# An antibody Fv against a SiaC family domain

An arginine lies between a glutamate and a methionine on one helical face of the target, a SiaC family regulatory phosphoprotein domain-containing protein from unclassified Bacteroidota. All structures described here, and every gain, loss or tie, were computed rather than measured.

Target: MNTLRIESTEISPKIVYDANKYHFEIIGESRPENVREFYDPVIEWMDNFINEINIEKELNFDFKLEYFNSSSAKYILDILYKLTEYNAKGLIITINWYYEDGDDDMLEAGQEMSRMVSFKFNYVIILD

Starting Fv: VH: QVQLQESGAELVRPGASVKLSCKASGYTFTFYPMNWVKQRPGQGLEWIGNIIPFLDEINYNQKFKDKATLTVDKSSNTAYIQLSSPTSEDSAVYYCTRLGGDESYWGQGTTLTVSA VL: DIQLTQSPALMSASPGEKVTMTCSASSSVAAMYWYQQKPRSSPKPWIYLTDDLYSGVPARFSGSGSGTSYSLTISSMEAEDAATYYCQQFDYYKLTFGGGTKLELK

Here is the predicted structure of the unmutated complex.
């Protein structure tokens, strides 16, 4: 299973989806100029992942987003919906939504996304 | 306190276009899908479609795509459903609703009657 | 679109009886939601995320299931439980309702 690795830029997040190490992470800021071009490879990877995986392990997907604009929100929701599809197909999925201590806006954003996709998130506070 | 206040009951002639409204308060209107649900007398619930304002996205049940037009006015936090060329099959209660997770908010329902 | 089929369409139960009704999906879904509706009222939220009760729902209610098969159970029927119950699911941005199970007091 190939690892998805996208390095961060000033306007786009780092993404590491590594099935061999059970490490799934998006980190940083998301406001890419061409949001479809940035996220289409991620969605494609996720489509291939479920077709090739035969695992009973709990899979943790970490969302460590510092900021995202409205066009990115669409794709972040699509990723989250894909994770609910994994769960519906029998995978044990945990969604970890990280937020800085005192970043009420990011916590609220996670709560809103969770309601939209109808899936419980685990909220993880980032302390010093 | 989330409230969804729907427009009042309507009686229309067949073919006379009708537009029903749902005014939302108590939450950030643009962040959540607004759904419309139809229920004919003695029948079950049918999802018509939704609009997701911050995504500028509208989704329809295929059955209703040629019957219903969903819109929002973000400045007044109001969602609308317009029914084209109403027939007696369109006589029903129409609900607006915000659904998801542990939250479920329903308008009181608007009864539409299409006269014979 | 995903279709939800509820069974039975109509059932009766005496006070104290265990009640189980089912909701079958045409393909796998992530979770099931349930609503209770009484005549002349809007639907009331009852069960979310398959097995969690909305606030105020009596503990005698429970939900279960996964994949394509879900159920709502009342451990001991009470007169006030007579109603129509609808299942509902989300498929990305879309949703569907089942046809309903009408539960009558016997």
């Amino acid at each position: 299973m190939n690892t998805l690795r996208i390095e961060s830029t000033e306007i786009s997040p780092k993404i590491v989806y590594d099935a061999n190490k059970y490490h799934f992470e998006i980190i940083g800021e998301s406001r890419p100029e061409n949001v479809r071009e940035f996220y289409d490879p991620v969605i494609e990877w996720m489509d291939n992942f479920i077709n090739e995986i035969n695992i009973e392990k709990e899979l943790n997907f970490d969302f460590k987003l510092e900021y995202f604009n409205s066009s990115s929100a669409k794709y972040i929701l699509d990723i989250l919906y894909k994770l609910t599809e994994y769960n519906a197909k029998g995978l044990i999925i945990t969604i970890n939504w990280y937020y800085e201590d005192g970043d009420d806006d990011m916590l609220e954003a996670g709560q809103e996304m969770s309601r939209m996709v109808s899936f419980k998130f685990n909220y993880v506070i980032i302390l010093d | 306190q989330v409230q969804l206040q729907e427009s009042g009951a309507e009686l229309v002639r067949p073919g006379a276009s009708v537009k029903l409204s749902c005014k939302a308060s108590g939450y950030t209107f643009t962040f959540y899908p607004m759904n419309w649900v139809k229920q004919r007398p003695g029948q079950g619930l049918e999802w018509i479609g939704n609009i997701i304002p911050f995504l500028d996205e509208i989704n329809y049940n295929q059955k209703f795509k040629d019957k219903a037009t969903l819109t929002v006015d973000k400045s007044s936090n109001t969602a609308y459903i317009q029914l084209s060329s109403p027939t007696s099959e369109d006589s029903a209660v129409y609900y607006c609703t915000r659904l998801g997770g542990d939250e479920s908010y329903w308008g009181q329902g608007t009864t539409l009657t299409v006269s014979a | 679109d995903i279709q939800l089929t509820q069974s039975p369409a109509l059932m009766s139960a005496s006070p104290g009886e265990k009640v189980t009704m089912t909701c079958s999906a045409s393909s796998s879904v992530a979770a099931m939601y349930w609503y209770q509706q009484k005549p002349r009222s809007s639907p009331k939220p009852w069960i979310y995320l398959t097995d969690d009760l909305y606030s105020g729902v009596p503990a005698r209610f429970s939900g279960s299931g996964s994949g394509t098969s879900y159920s709502l159970t009342i451990s001991s029927m009470e007169a006030e439980d007579a109603a129509t119950y609808y299942c509902q699911q989300f498929d990305y941005y879309k949703l569907t309702f089942g046809g309903g199970t009408k539960l009558e007091l016997k």

The prefixes H: and L: mark the binder's heavy and light chains, and unprefixed residues belong to the target. Numbering is sequential along each chain and follows no antibody scheme. Each variant was built on the running best and compared with it.

## CDR-H1 and the neighboring loops

The first replacement was H:Y32S, in CDR-H1. The tyrosine's contacts were unknown because the starting design could not be placed reliably on the target. Judged against that design, H:Y32S was predicted to confer greatly improved binding, and it became the running best. The serine lightly touched E112, suggesting that a small side chain fitted where the ring had not.

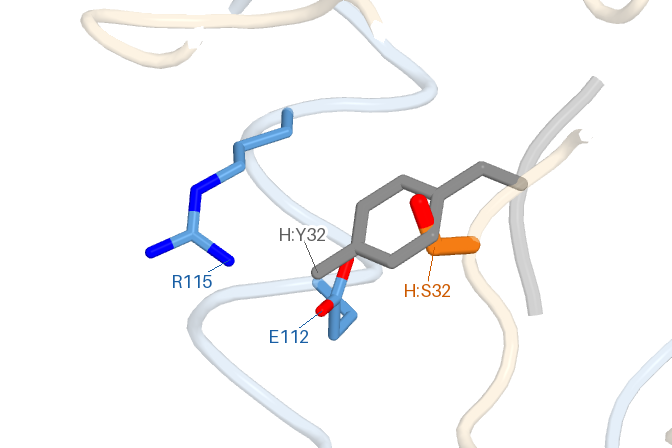
H:Y32S near E112 and R115, with the old side chain in gray, the new one in orange and target residues in blue. The close-ups each come from a single predicted structure, whose polar contacts are dashed; a bond that most other predictions lack is treated as absent in the text.

L:S28A replaced a CDR-L1 serine that made no consistent contact. Computed target engagement was comparable, and the serine was kept. The alanine made no lasting contact either, so the hydroxyl apparently mattered little.

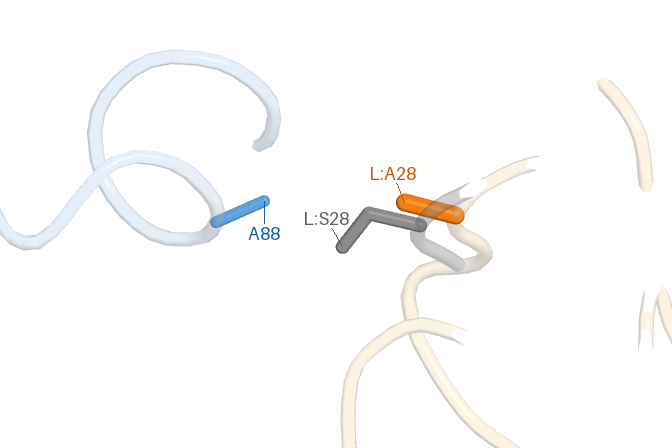
L:S28A beside A88.

H:I52K + L:S28E changed a CDR-H2 isoleucine that grazed M116, along with the same serine. The pair was predicted to be far worse and was discarded. The complex no longer had a dependable orientation. A lysine beside the nonpolar M116 was a plausible cause, though neither charge was tested alone.

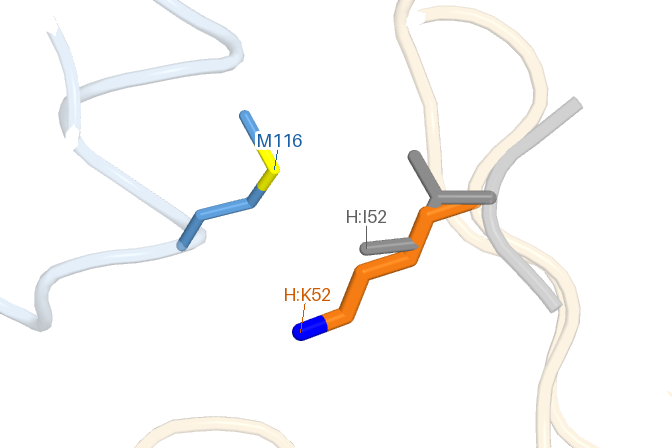
H:I52K beside M116.

H:S32D + L:D52E replaced the serine by E112 and a CDR-L2 aspartate that formed a salt bridge with K120. Given these replacements, predicted binding dropped. H:D32 paired with R115 but lay near the like charges of E108 and E112, and the H:R98 salt bridge to E112 disappeared. The longer L:E52 only brushed K120. Repulsion and lost ion pairs probably outweighed the new bridge.

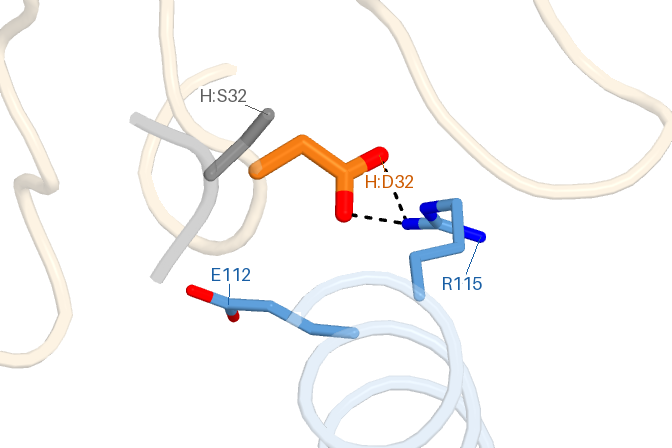
H:S32D with E112 and R115.

## CDR-H2 and the light-chain loops

H:L55I + L:A30S altered a CDR-H2 leucine resting on A73 and a CDR-L1 alanine just reaching S118. The pair conferred improved binding in the model and was carried forward. H:I55 packed against A73 and K74, while L:S30 skimmed T84, N87, A88 and S118. Although H:F54 left N69, L:Y33 settled on S118 and L:Y93 gained hydrogen bonds to D78 and the K74 backbone. Either replacement could have improved the seating.

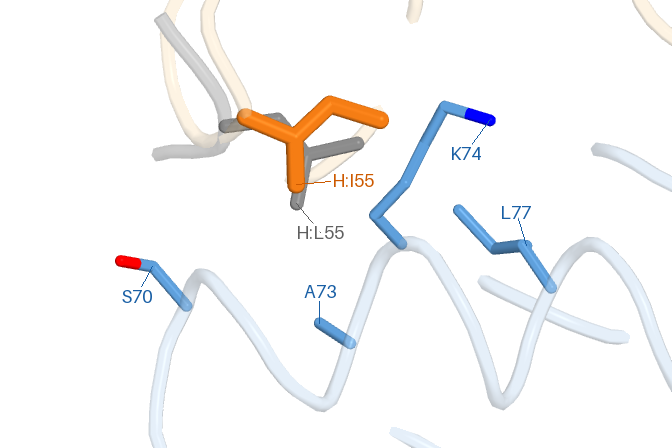
H:L55I with S70, A73, K74 and L77.

In H:S32G + L:S28D + L:F90N, the old residues had respectively grazed E112, packed on A88 and, from CDR-L3, brushed M116 and S118. Predicted engagement was about the same, so none was retained. H:G32 still grazed E112, and L:N90 hydrogen-bonded to S118 and the R115 backbone. However, L:D28 lost A88, and L:Y92 exchanged its bonds to Y81 and E85 for one to D78. Gains and losses seemed to cancel.

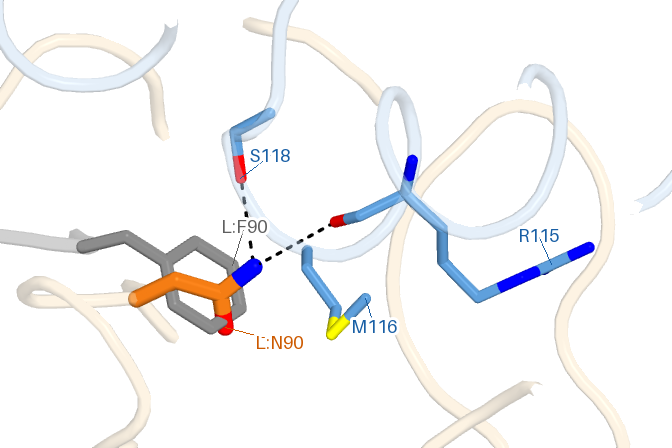
L:F90N with R115, M116 and S118.

L:Y92D removed a CDR-L3 tyrosine that lay against Y81, bonded to it through the backbone and also hydrogen-bonded to E85. Against the running best, it computed as far worse. The aspartate scarcely reached Y81, and new CDR-H2 contacts with S70, M113 and M116 did not compensate. In this background the ring probably supplied packing that a short acid could not.

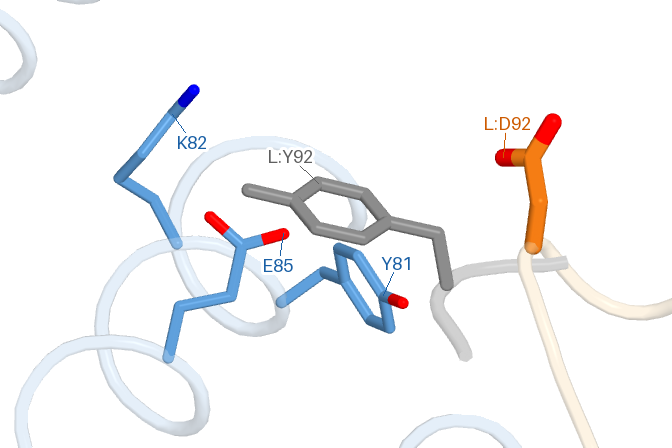
L:Y92D with Y81, K82 and E85.

## CDR-H3 and the R115 surface

H:G100Q + H:E103W replaced two CDR-H3 residues, a glycine in light contact with R115 and a glutamate salt-bridged to it. Predicted binding fell sharply. Both new side chains packed on R115, and H:Q100 added a backbone hydrogen bond. Losing the ion pair or crowding the loop could have caused the decline.

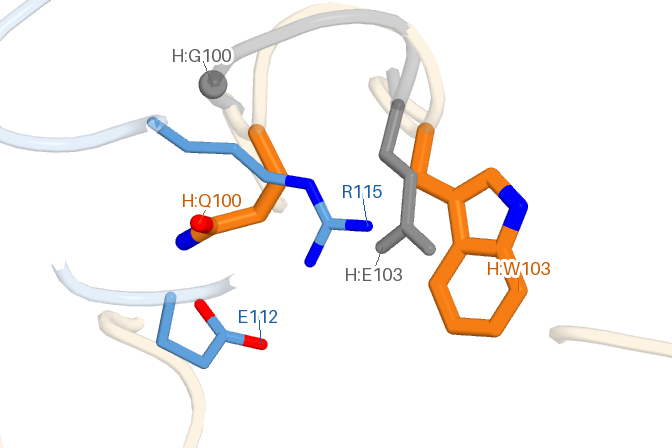
H:G100Q + H:E103W with E112 and R115, the old binder overlaid on the new pose.

H:G101A + L:F90M changed the next glycine, also just touching R115, and the phenylalanine near M116 and S118. The pair was predicted to confer diminished binding. H:A101 met Q111 and made a backbone bond to R115, L:M90 packed on R115 and M116, and L:D51 paired with K120. Yet L:Y33 left S118 and L:Y92 lost its bonds to Y81 and E85, suggesting an unfavorable shift of the light chain.

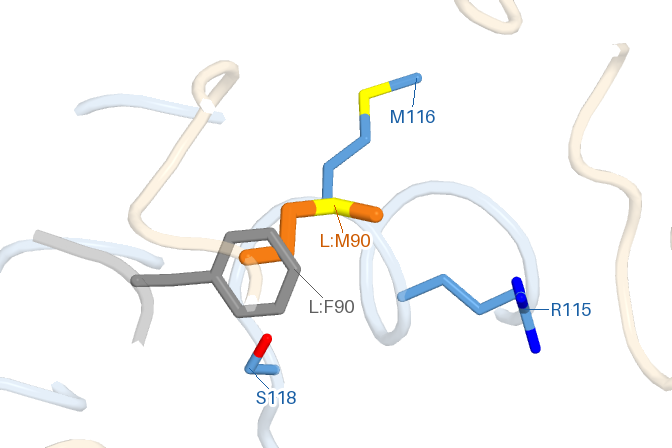
L:F90M with R115, M116 and S118.

H:I52V + H:G100F + L:Y93I involved the isoleucine on M116, the glycine by R115 and a CDR-L3 tyrosine. That tyrosine had packed on K74, L77 and Y81 and hydrogen-bonded to K74 and D78. Computed engagement was greatly reduced. H:V52 kept M116 and H:F100 lay on E112 and R115, but L:I93 held no stable contact and CDR-L2 released K120. Losing both ring and hydroxyl was probably costly, although that replacement was not isolated.

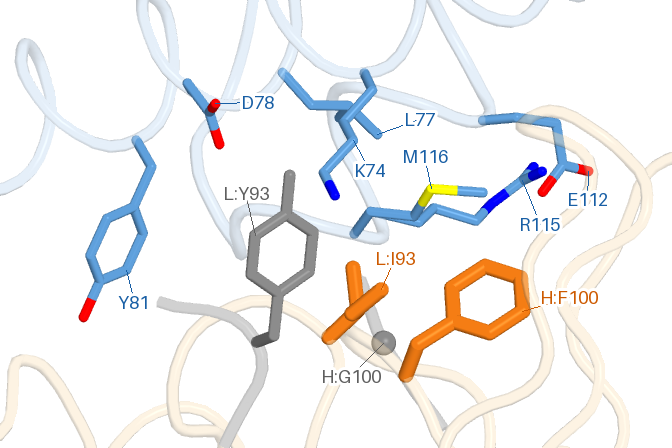
L:Y93I + H:G100F with K74, L77, D78, Y81, E112, R115 and M116.

H:G100S changed only the glycine beside R115. It was predicted to be worse than the running best. The serine made glancing contacts with E112, R115 and M116, while L:Y33 and L:L49 came off S118 and L:L49 also left K120. Even a small side chain apparently disturbed the fit, perhaps because the loop needed glycine's compactness or backbone freedom.

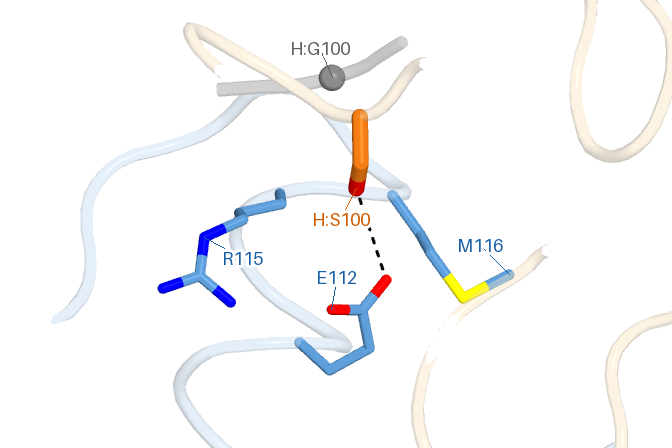
H:G100S with E112, R115 and M116.

H:I55F + H:G100T + H:E103K replaced the isoleucine on A73 and K74, the same glycine and the glutamate paired with R115. Modelled binding dropped steeply. H:F55 extended to L77, but L:Y93 lost its hydrogen bonds to K74. H:T100 and H:K103 both packed on R115, the lysine putting a positive charge where the salt bridge had been. The result fitted a preference for glycine, though all three replacements may have contributed.

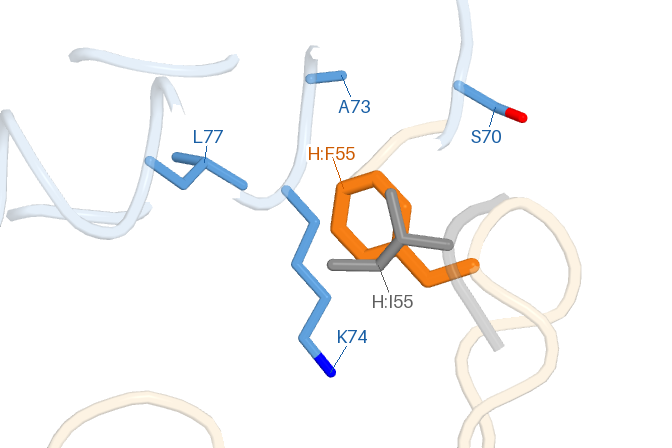
H:I55F with S70, A73, K74 and L77.

## CDR-H1, CDR-H2 and the adjoining light chain

H:F31M + L:F90N exchanged two phenylalanines, one in CDR-H1 lying on E112 and the other brushing M116 and S118. The pair conferred essentially no change in predicted binding and was not kept. H:M31 packed on A109, and L:N90 hydrogen-bonded to S118 and the M116 backbone. The new contacts seemed roughly to match the old in value.

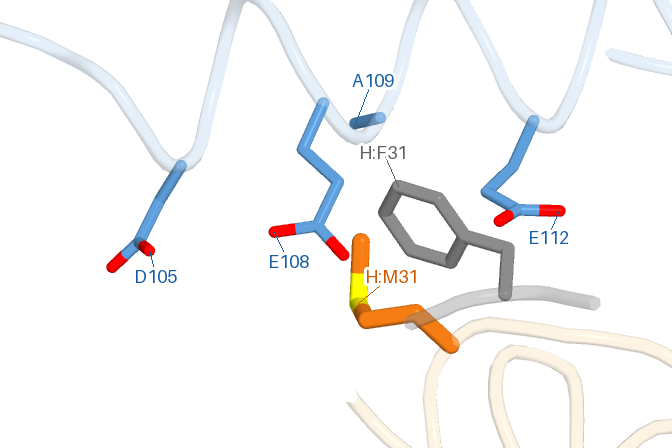
H:F31M with D105, E108, A109 and E112, the old binder overlaid on the new pose.

H:T30K + H:I55D changed a threonine without a regular partner and the isoleucine on A73 and K74. Predicted engagement was much reduced. H:K30 only grazed S70, and H:D55 brushed K74 without forming a salt bridge, while H:F54 gained L77. Loss of nonpolar packing at H:55 was a likely contributor, but the lysine's share was unknown.

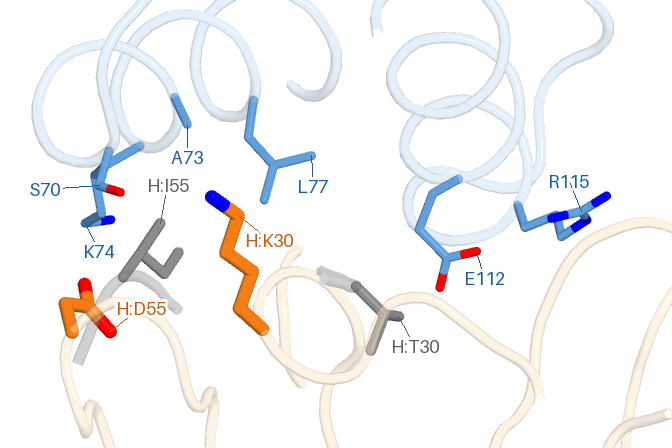
H:I55D + H:T30K with S70, A73, K74, L77, E112 and R115.

H:F31M + H:E57F + L:Y92D replaced the phenylalanine on E112, a CDR-H2 glutamate just reaching K74 and the tyrosine engaging Y81 and E85. The variant computed as better and became the running best. H:M31 covered A109 and E112, and H:F57 packed on K74, presumably along its aliphatic stem. L:D92 again scarcely touched Y81, but L:Y93 gained a backbone bond to Y81 while giving up a bond to K74. H:E57F was the only previously untried replacement, yet it could not be credited alone. The contacts did not fully explain why L:Y92D was now tolerated.

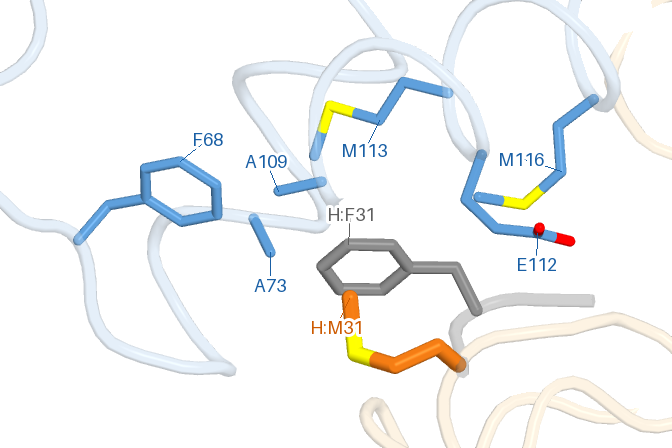
H:F31M with F68, A73, A109, E112, M113 and M116.

H:P33M + L:A31S changed a CDR-H1 proline packed on M116 and a CDR-L1 alanine grazing S118. Predicted binding rose, and both were retained. The new residues kept the same partners, while H:E103 lost packing on R115 and L:L49 on S118. A flexible methionine may have fitted M116 more closely, but the contacts left the gain unexplained.

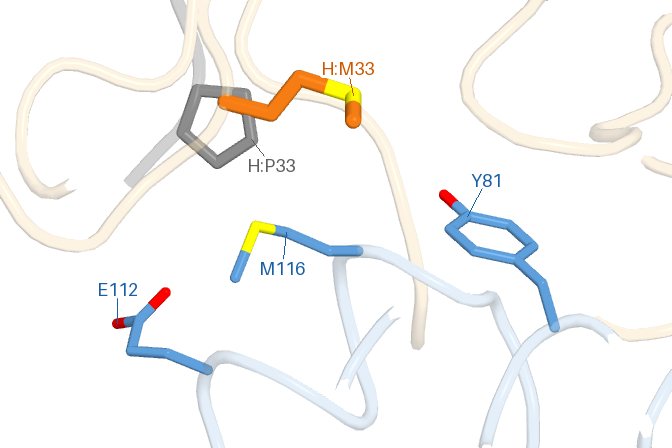
H:P33M with Y81, E112 and M116.

## The assembled interface

That variant was the best overall, with a confidently modelled interface and far better predicted binding than the start. It carried H:F31M + H:Y32S + H:P33M + H:L55I + H:E57F + L:A30S + L:A31S + L:Y92D.

Final Fv: VH: QVQLQESGAELVRPGASVKLSCKASGYTFTMSMMNWVKQRPGQGLEWIGNIIPFIDFINYNQKFKDKATLTVDKSSNTAYIQLSSPTSEDSAVYYCTRLGGDESYWGQGTTLTVSA VL: DIQLTQSPALMSASPGEKVTMTCSASSSVSSMYWYQQKPRSSPKPWIYLTDDLYSGVPARFSGSGSGTSYSLTISSMEAEDAATYYCQQFDDYKLTFGGGTKLELK

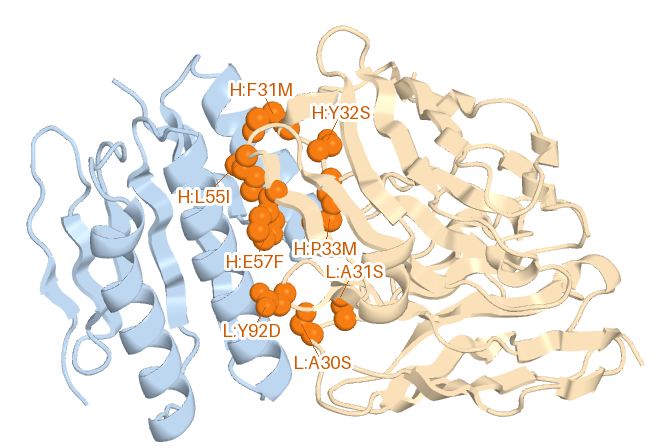
The whole final complex, with the target in pale blue, the binder in pale orange and side chains that differ from the start as orange spheres.

Along the helix bearing R115, the predictions favored a small, uncharged residue at H:32, where serine ultimately hydrogen-bonded to E112. H:R98 supplied a salt bridge to E112 despite lying near R115, and H:T28 bonded to E108. Nonpolar side chains covered the rest, with H:M31 on A109 and E112, and H:M33 and H:I52 on M116.

On the helix running from S70 through Y81, the favored design used hydrophobic packing from H:F54, H:I55 and H:F57 against S70, A73 and K74. L:Y93 combined an aromatic ring with hydrogen bonding across K74, L77, D78 and Y81. Toward the edge, small CDR-L1 serines met N87 and A88, L:Y33 and L:F90 held S118, and L:L49 and the acidic L:D52 engaged K120.

The predictions disfavored tyrosine at H:32 and any tested replacement of H:G100. Variants also fared worse when they put a charge at H:32, H:52 or H:55, removed the acid at H:103 or replaced L:Y93, although those changes always came with others. L:D92, close to the like charge of D78, appeared tolerable only in combination and was not shown to be an asset.